Nanobody variants against an ImmA/IrrE family metallo-endopeptidase

The starting design was a 120-residue nanobody (VHH), modelled against a mostly helical surface of an ImmA/IrrE family metallo-endopeptidase from Saccharibacillus.

Target sequence: MNRILIERTINDVLTRSNSQIEVVLEHLFPGKRLIGGKYNLDENRITLYLGVLEQQCKLLFDSLEPFEEYVRVVLAHELGHAHDPELDYLSERLVNIRGKLSRTRVSLRLEENAWRYADDLLRRENPAIFDTIMGYSLSGYYELLPEYAHYAESAATTA

Starting nanobody: QVQLVESGGGMVQPGGSLRLSCAASGFRLRVFLMSWVRRAPGKGPEWVSSILVKLGNELYADSVKGRFTISRDNAKNTLYLQMNSLKPEDTALYYCAKSHLLNLGDFDDWGQGTQVTVSS

The two are predicted to dock like this:
Amino acid sequence: MNRILIERTINDVLTRSNSQIEVVLEHLFPGKRLIGGKYNLDENRITLYLGVLEQQCKLLFDSLEPFEEYVRVVLAHELGHAHDPELDYLSERLVNIRGKLSRTRVSLRLEENAWRYADDLLRRENPAIFDTIMGYSLSGYYELLPEYAHYAESAATTA
Amino acid sequence: QVQLVESGGGMVQPGGSLRLSCAASGFRLRVFLMSWVRRAPGKGPEWVSSILVKLGNELYADSVKGRFTISRDNAKNTLYLQMNSLKPEDTALYYCAKSHLLNLGDFDDWGQGTQVTVSS
């Protein structure tokens, strides 16, 4: 892992975002969990767990060759949460919603908001990598929701 | 009505083998990142292994690498964990879990777990 290159990538994304959000680099998420990036609303801080991001990149691409771009895309996605005007409202709804489908719908909206921001921010210089990460991030939500059954059926027939 | 049902646990001697199964219903495994997580007595959850089911790419915790193999049968919608060369420190309640890529540690759904006990 080239730490200098990663720090340059982070600074480039923050500059594009015109963002004053603190980005902290850690190696592993506490408690042996696989969280690659996290936005903390109360502290207005993004933490990137570089060791976990390496694992996610290997899992998705079977290689670390795209790792710099992987970090760029994940950071842009976390910045999408940080810049989401609906974040407070939807997060509060998640605390109070009890139904599984309703919680999934709110979570999907949060993720779609973040991905829309990330897409606009990055201008898709690497659309294959971006679309792969976003696709795997979102496809699980579409699988669980009945209003997306039409989409899920189409995907199933290609297998 | 997502359900995950683990099975295949039991008691074995050190060096033995077990194969765990996780039968999924209410969703297709193929769409998800699936994981095995274990919880030893008095300890928090510990990630063991994951598979990106569609592509078959696998990850393992260092403590089990080379001994455990994650796999799936898409036709049966079932996830497996083949555990070889078992050690006393592998004693735990083993769960399968459904994950999202960017929140691998944020498991949406868990099974009840299946107990693995490795003792002489």
């Amino acid at each position: 892992m080239n730490r200098i290159l990663i720090e340059r990538t982070i600074n480039d994304v923050l500059t594009r975002s015109n963002s004053q959000i603190e980005v902290v680099l850690e190696h592993l998420f506490p408690g042996k969990r696989l969280i690659g990036g996290k936005y903390n609303l109360d502290e207005n801080r993004i933490t990137l767990y570089l060791g976990v991001l390496e694992q996610q990149c290997k899992l998705l691409f079977d290689s670390l060759e795209p790792f710099e771009e992987y970090v760029r895309v994940v950071l842009a996605h976390e910045l999408g949460h940080a810049h989401d005007p609906e974040l407070d409202y939807l997060s509060e709804r998640l605390v109070n919603i009890r139904g599984k489908l309703s919680r999934t719908r709110v979570s999907l909206r949060l993720e779609e908001n973040a991905w829309r921001y990330a897409d606009d921010l990055l201008r898709r210089e690497n659309p294959a990598i971006f679309d792969t990460i976003m696709g795997y991030s979102l496809s699980g939500y579409y699988e669980l929701l009945p209003e997306y059954a039409h989409y899920a059926e189409s995907a199933a027939t290609t297998a | 009505q997502v359900q995950l049902v683990e099975s295949g646990g039991g008691m074995v001697q050190p060096g033995g083998s077990l194969r765990l199964s996780c039968a999924a219903s209410g969703f297709r495994l193929r769409v998800f990142l699936m994981s095995w997580v274990r919880r030893a007595p008095g300890k928090g959850p510990e990630w063991v292994s994951s598979i990106l089911v569609k592509l078959g790419n696998e990850l393992y915790a260092d403590s089990v690498k080379g001994r455990f193999t994650i796999s799936r049968d898409n036709a049966k919608n079932t996830l497996y964990l083949q555990m070889n060369s078992l050690k006393p420190e592998d004693t735990a309640l083993y769960y399968c879990a459904k994950s999202h890529l960017l929140n691998l540690g944020d498991f949406d759904d868990w099974g009840q777990g299946t107990q693995v006990t490795v003792s002489s």

Nothing here was measured: the structures were predicted, and every binding outcome was inferred from them. Residues are numbered sequentially along each chain, not by an antibody scheme.

All three binding loops met the target. In CDR1, Arg28, Val31 and Phe32 gathered around target Glu143, with which Arg28 formed a salt bridge. In CDR2, Leu52, Lys54 and Leu55 lay against target Tyr136, and Asn57 hydrogen-bonded to the backbone of target Leu59. In CDR3, His100, Leu101 and Leu102 covered a patch that included target Leu60, Trp115 and Tyr141, while Asp109 paired with target Lys100. Each mutant below was made from, and compared with, the best design up to that point, called the parent sequence.

1. Phe32→Leu, in CDR1, left predicted binding about the same. The phenyl ring had rested against target Gly140, Glu143 and Leu144, whereas leucine met Ser139 and Glu143. Small gains and losses elsewhere may have balanced out, and a smaller hydrophobic residue seemed adequate here. The parent sequence was kept.

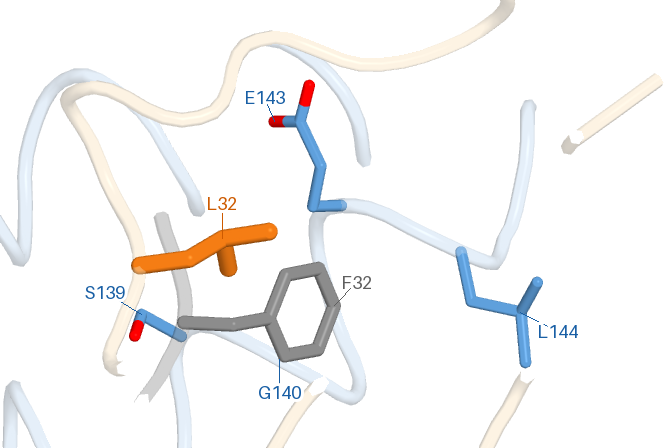
Phe32→Leu beside target Ser139, Gly140, Glu143 and Leu144, with the old side chain in gray, the new one in orange and target residues in blue. Dashes in these pictures mark polar contacts in a single prediction; the description keeps to bonds found in a majority of the models.

2. Arg28→Lys, in CDR1, gave an equally good predicted binder. Lysine kept the backbone hydrogen bond to target Glu143 and still lay against it, but the salt bridge was gone. Either that ion pair contributed little, or a new hydrogen bond from the backbone of binder Val31 to target Ser139 made up for it. Arg28 stayed.

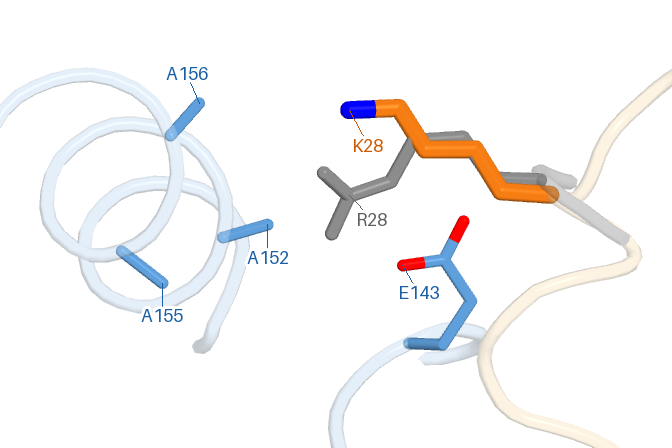
Arg28→Lys with target Glu143, Ala152, Ala155 and Ala156.

3. Asn57→Phe, in CDR2, made the nanobody far less likely to bind, by the model. Asparagine had hydrogen-bonded to the backbone of target Leu59 and nestled against that residue and Asp62. The mutant could not be placed reliably on the target, so it offered no contacts to compare. A phenyl ring cannot replace that hydrogen bond and needs more room than an amide, and either could have caused the loss. The mutation was dropped.

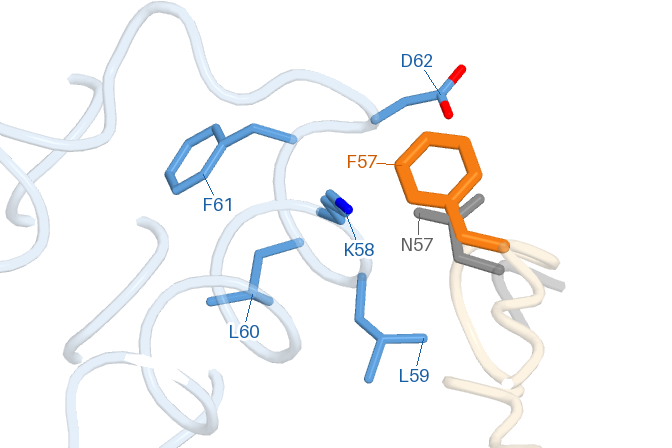
Asn57→Phe next to the target stretch from Lys58 to Asp62.

4. Phe32→Lys was predicted to weaken binding. Lysine formed a salt bridge with target Glu143 but gave up the ring's contacts with Gly140 and Leu144, and binder Arg28 lost its whole hold on Glu143. A new salt bridge between binder Asp106 and target Arg33 did not compensate. Since leucine had been tolerated here, the likely problem was a positive charge that competed with Arg28 in a spot suited to a hydrophobic group. Phe32 was retained.

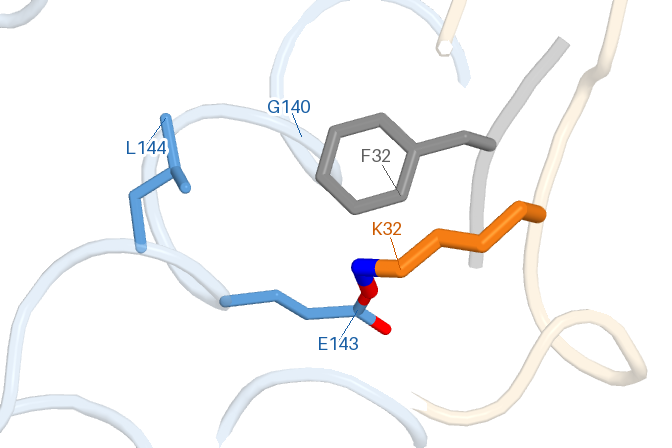
Phe32→Lys with target Gly140, Glu143 and Leu144.

5. Arg28→Lys together with Ser50→Ile, in CDR2, made no clear difference to predicted binding. Lys28 kept only the backbone hydrogen bond to target Glu143. Ser50 had just grazed target Leu34 and Leu59, and isoleucine settled against the latter. As Arg28→Lys alone had been neutral, the added hydrophobic contact appeared to be worth little. Neither mutation was carried forward.

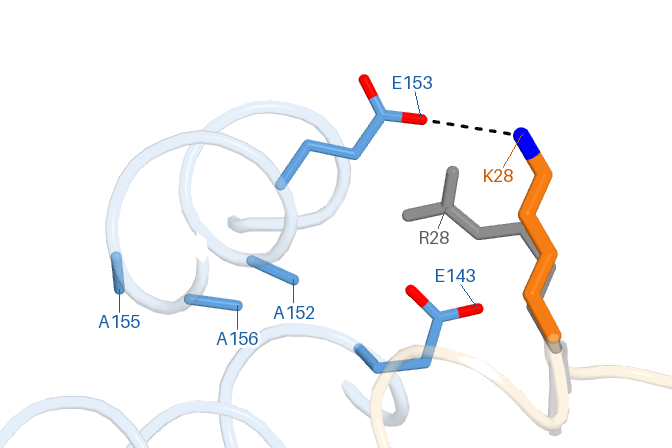
Arg28→Lys with target Glu143, Ala152, Glu153, Ala155 and Ala156.

6. With Asp108→Gln, in CDR3, the mutant was about as likely to bind as the parent sequence, by the model. Aspartate had made no consistent contact, and glutamine only brushed target Arg33. The position probably lay too far out for its charge to matter, and it was left as aspartate.

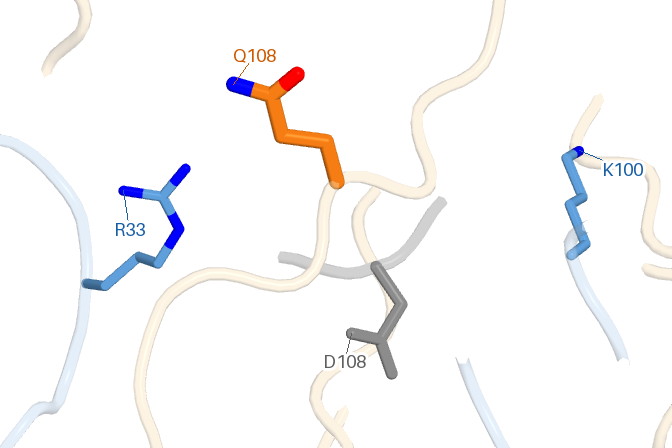
Asp108→Gln with target Arg33 and Lys100.

7. Lys54→Ala, in CDR2, produced a better predicted binder. Lysine had lain along target Tyr136, which alanine hardly reached, so the contacts did not explain the gain. One possibility is that holding a long, charged side chain beside a hydrophobic patch cost more in lost water and mobility than the contact returned. This mutant became the parent sequence.

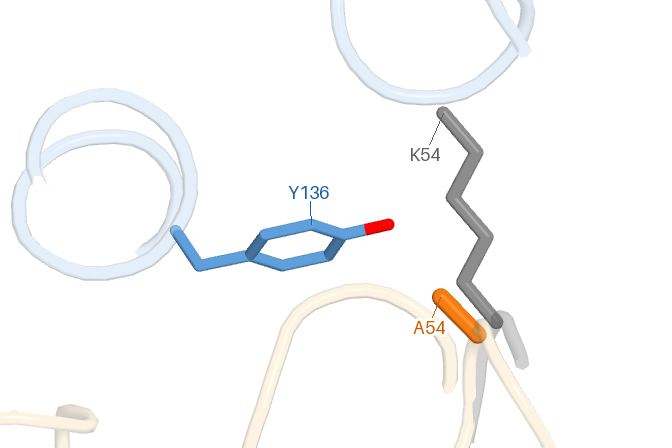
Lys54→Ala beside target Tyr136.

8. Arg28→Pro combined with Leu52→Asn, in CDR2, gave a poorer predicted binder. Proline lost all of arginine's interactions with target Glu143, as well as a hydrogen bond that arginine made to the backbone of Ala152 in this parent sequence. Asn52 hydrogen-bonded to the backbone of target Leu59 but no longer reached Leu60. The nanobody shifted on the target, and its Val31 came away from target Ser139 and Glu143. Proline lacks a backbone NH, and asparagine is a polar partner for two leucines, so either mutation could have been responsible. Both were discarded.

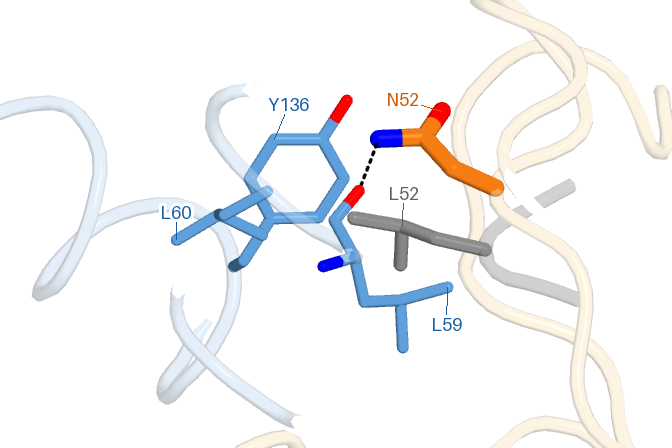
Leu52→Asn with target Leu59, Leu60 and Tyr136.

9. Leu33→Val, in CDR1, was predicted to strengthen binding. Leucine had touched target Leu34 and Leu59, and valine kept only the latter. Meanwhile binder Leu104, in CDR3, gained contacts with target Leu34 and Gln56 and a backbone-to-backbone hydrogen bond with Leu34. The shorter side chain may have made room for CDR3 to close onto the target loop, trading a contact of its own for a better fit nearby. Val33 joined Ala54 in the parent sequence.

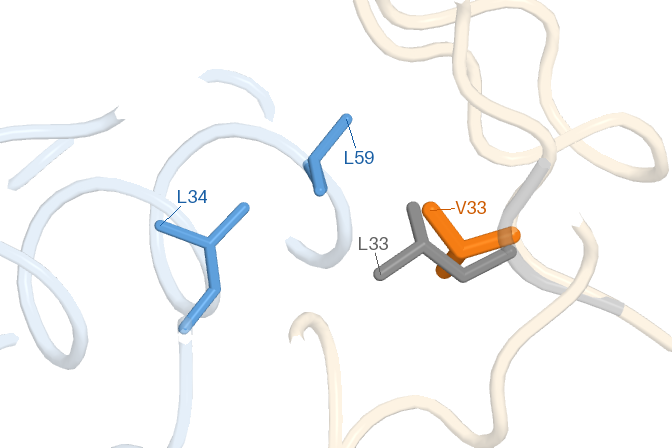
Leu33→Val with target Leu34 and Leu59.

10. Leu29→Ile and Val31→Tyr, both in CDR1, made the design more likely to bind, by the model. Position 29 had no lasting contact before or after. Tyr31 kept valine's contacts with target Ser139 and Glu143, added a hydrogen bond from its backbone to Ser139, and stretched across to Ala152, Glu153 and Ala156. Small alanines leave helix surface open for a flat ring to cover, which made tyrosine a plausible source of the gain, although neither mutation was tested alone. Both were carried forward.

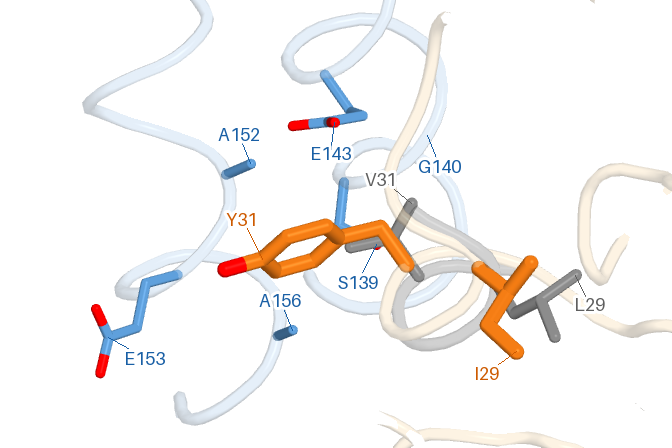
Val31→Tyr and Leu29→Ile with target Ser139, Glu143, Ala152, Glu153 and Ala156.

11. Gly105→Leu, in CDR3, neither strengthened nor weakened predicted binding appreciably. Glycine had skimmed target Lys32, Arg33 and Leu34, and leucine made firmer contact with Leu34. Binder Tyr31 gained a backbone-to-backbone hydrogen bond with target Gly140, while framework Pro45 lost touch with target Lys32. These exchanges seemed to cancel, and Gly105 remained.

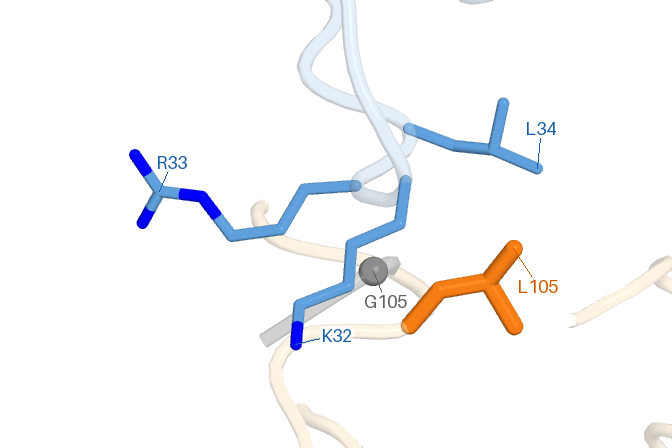
Gly105→Leu beside target Lys32, Arg33 and Leu34.

12. Leu101→Phe with Leu104→Ile, both in CDR3, yielded a comparable predicted binder. Phe101 extended its reach to target Leu59 and Tyr70 but lost the backbone hydrogen bond to Gln56. Ile104 held on to target Leu34, backbone bond included, while letting go of Gln56 and Leu59. A gain at one position may have masked a loss at the other, and neither mutation was adopted.

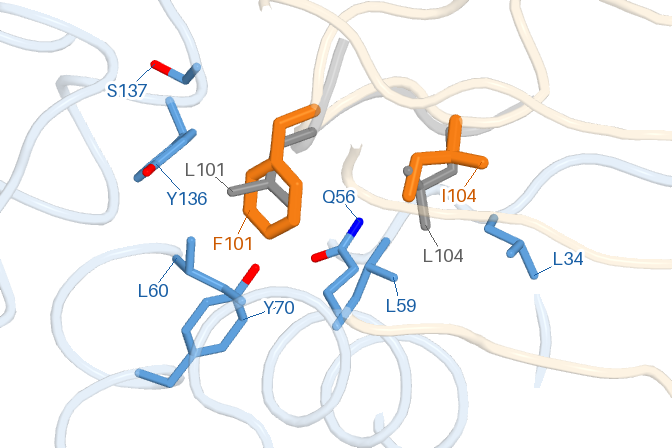
Leu101→Phe and Leu104→Ile among target Leu34, Gln56, Leu59, Leu60, Tyr70 and Tyr136.

13. After His100→Tyr, in CDR3, predicted binding was essentially unchanged. Both rings lay against target Gly140 and Tyr141, which suggested that either flat side chain could cover this spot. Elsewhere, binder Tyr31 and Pro45 showed the same gain and loss as with Gly105→Leu. The parent sequence kept its histidine.

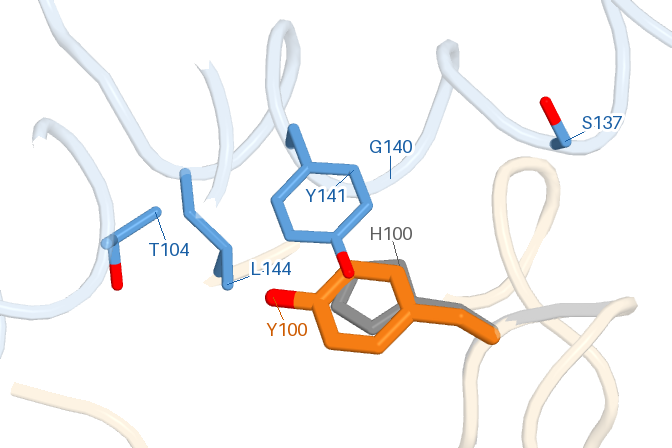
His100→Tyr with target Thr104, Ser137, Gly140, Tyr141 and Leu144.

14. Glu58→Asp, in CDR2, left the nanobody about equally likely to bind, by the model. Both acids made only glancing contact with target Leu59, so shortening the side chain presumably changed little. In CDR3, the backbone of Leu102 gained a hydrogen bond to target Gln56, and Leu101 parted from target Tyr136. The mutation was not kept.

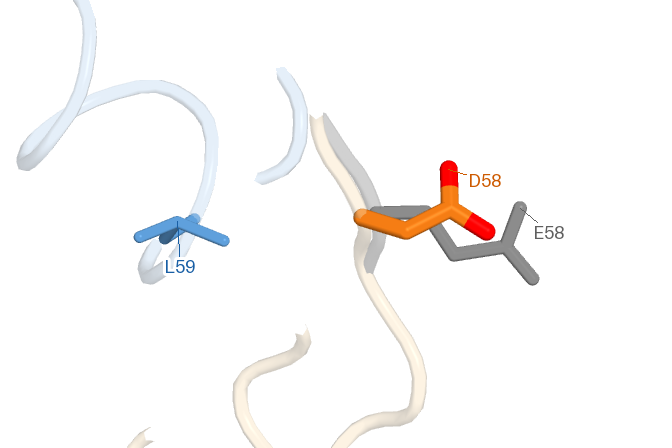
Glu58→Asp near target Leu59.

15. Phe27→Tyr, in CDR1, had no clear effect on predicted binding. Phenylalanine had sat at the fringe of target Glu143 and Leu144, and tyrosine made fuller contact with Leu144. Binder Leu102 again gained a backbone hydrogen bond to target Gln56. Against this, binder Tyr31 lost its hydrogen bond to target Ser139, and CDR3 lost contacts with target Tyr136 and Trp115, perhaps offsetting the gains. The parent sequence stood.

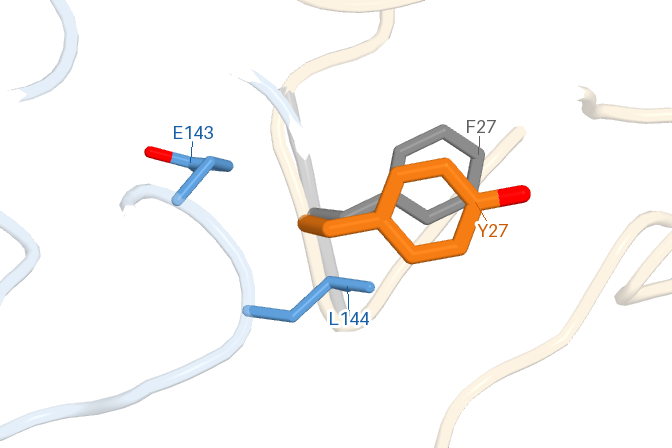
Phe27→Tyr with target Glu143 and Leu144.

The best design of the series was mutant 10, carrying Leu29→Ile, Val31→Tyr, Leu33→Val and Lys54→Ala. It was a far better predicted binder than the starting design, and its interface was modelled with confidence.

Final nanobody: QVQLVESGGGMVQPGGSLRLSCAASGFRIRYFVMSWVRRAPGKGPEWVSSILVALGNELYADSVKGRFTISRDNAKNTLYLQMNSLKPEDTALYYCAKSHLLNLGDFDDWGQGTQVTVSS

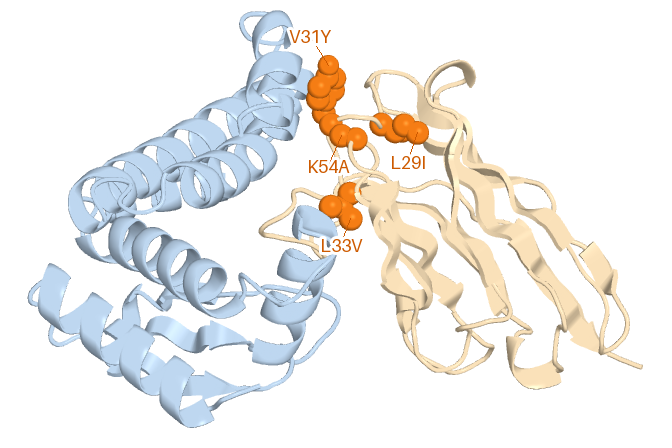
The whole final complex, with the target in pale blue, the binder in pale orange and the side chains that differ from the start as orange spheres.

Overall, the predictions favored hydrophobic cover for target Leu59, Leu60 and Tyr136, supplied by binder residues including Val33, Leu52, Leu55 and Leu101, with Asn57 hydrogen-bonding to the target backbone alongside. Around this patch, valine was preferred to leucine at binder position 33, and alanine to lysine at 54. Near target Glu143, the favored arrangement had arginine or lysine at binder position 28, a hydrophobic residue at 32, and Tyr31, tested only with Ile29, reaching the helix around target Ala152.

In CDR3, the favored design placed a flat ring at position 100, Leu102 against target Trp115, and the backbone of Leu104 against that of target Leu34. Binder Asp106 and Asp109 paired with target Arg33 and Lys100, though neither these acids nor Leu102 were varied.

The predictions argued most strongly against a bulky ring at binder position 57, and also against lysine at 32 and the pairing of Pro28 with Asn52. Extra contact from larger side chains at 27, 50 or 105 brought no clear predicted benefit.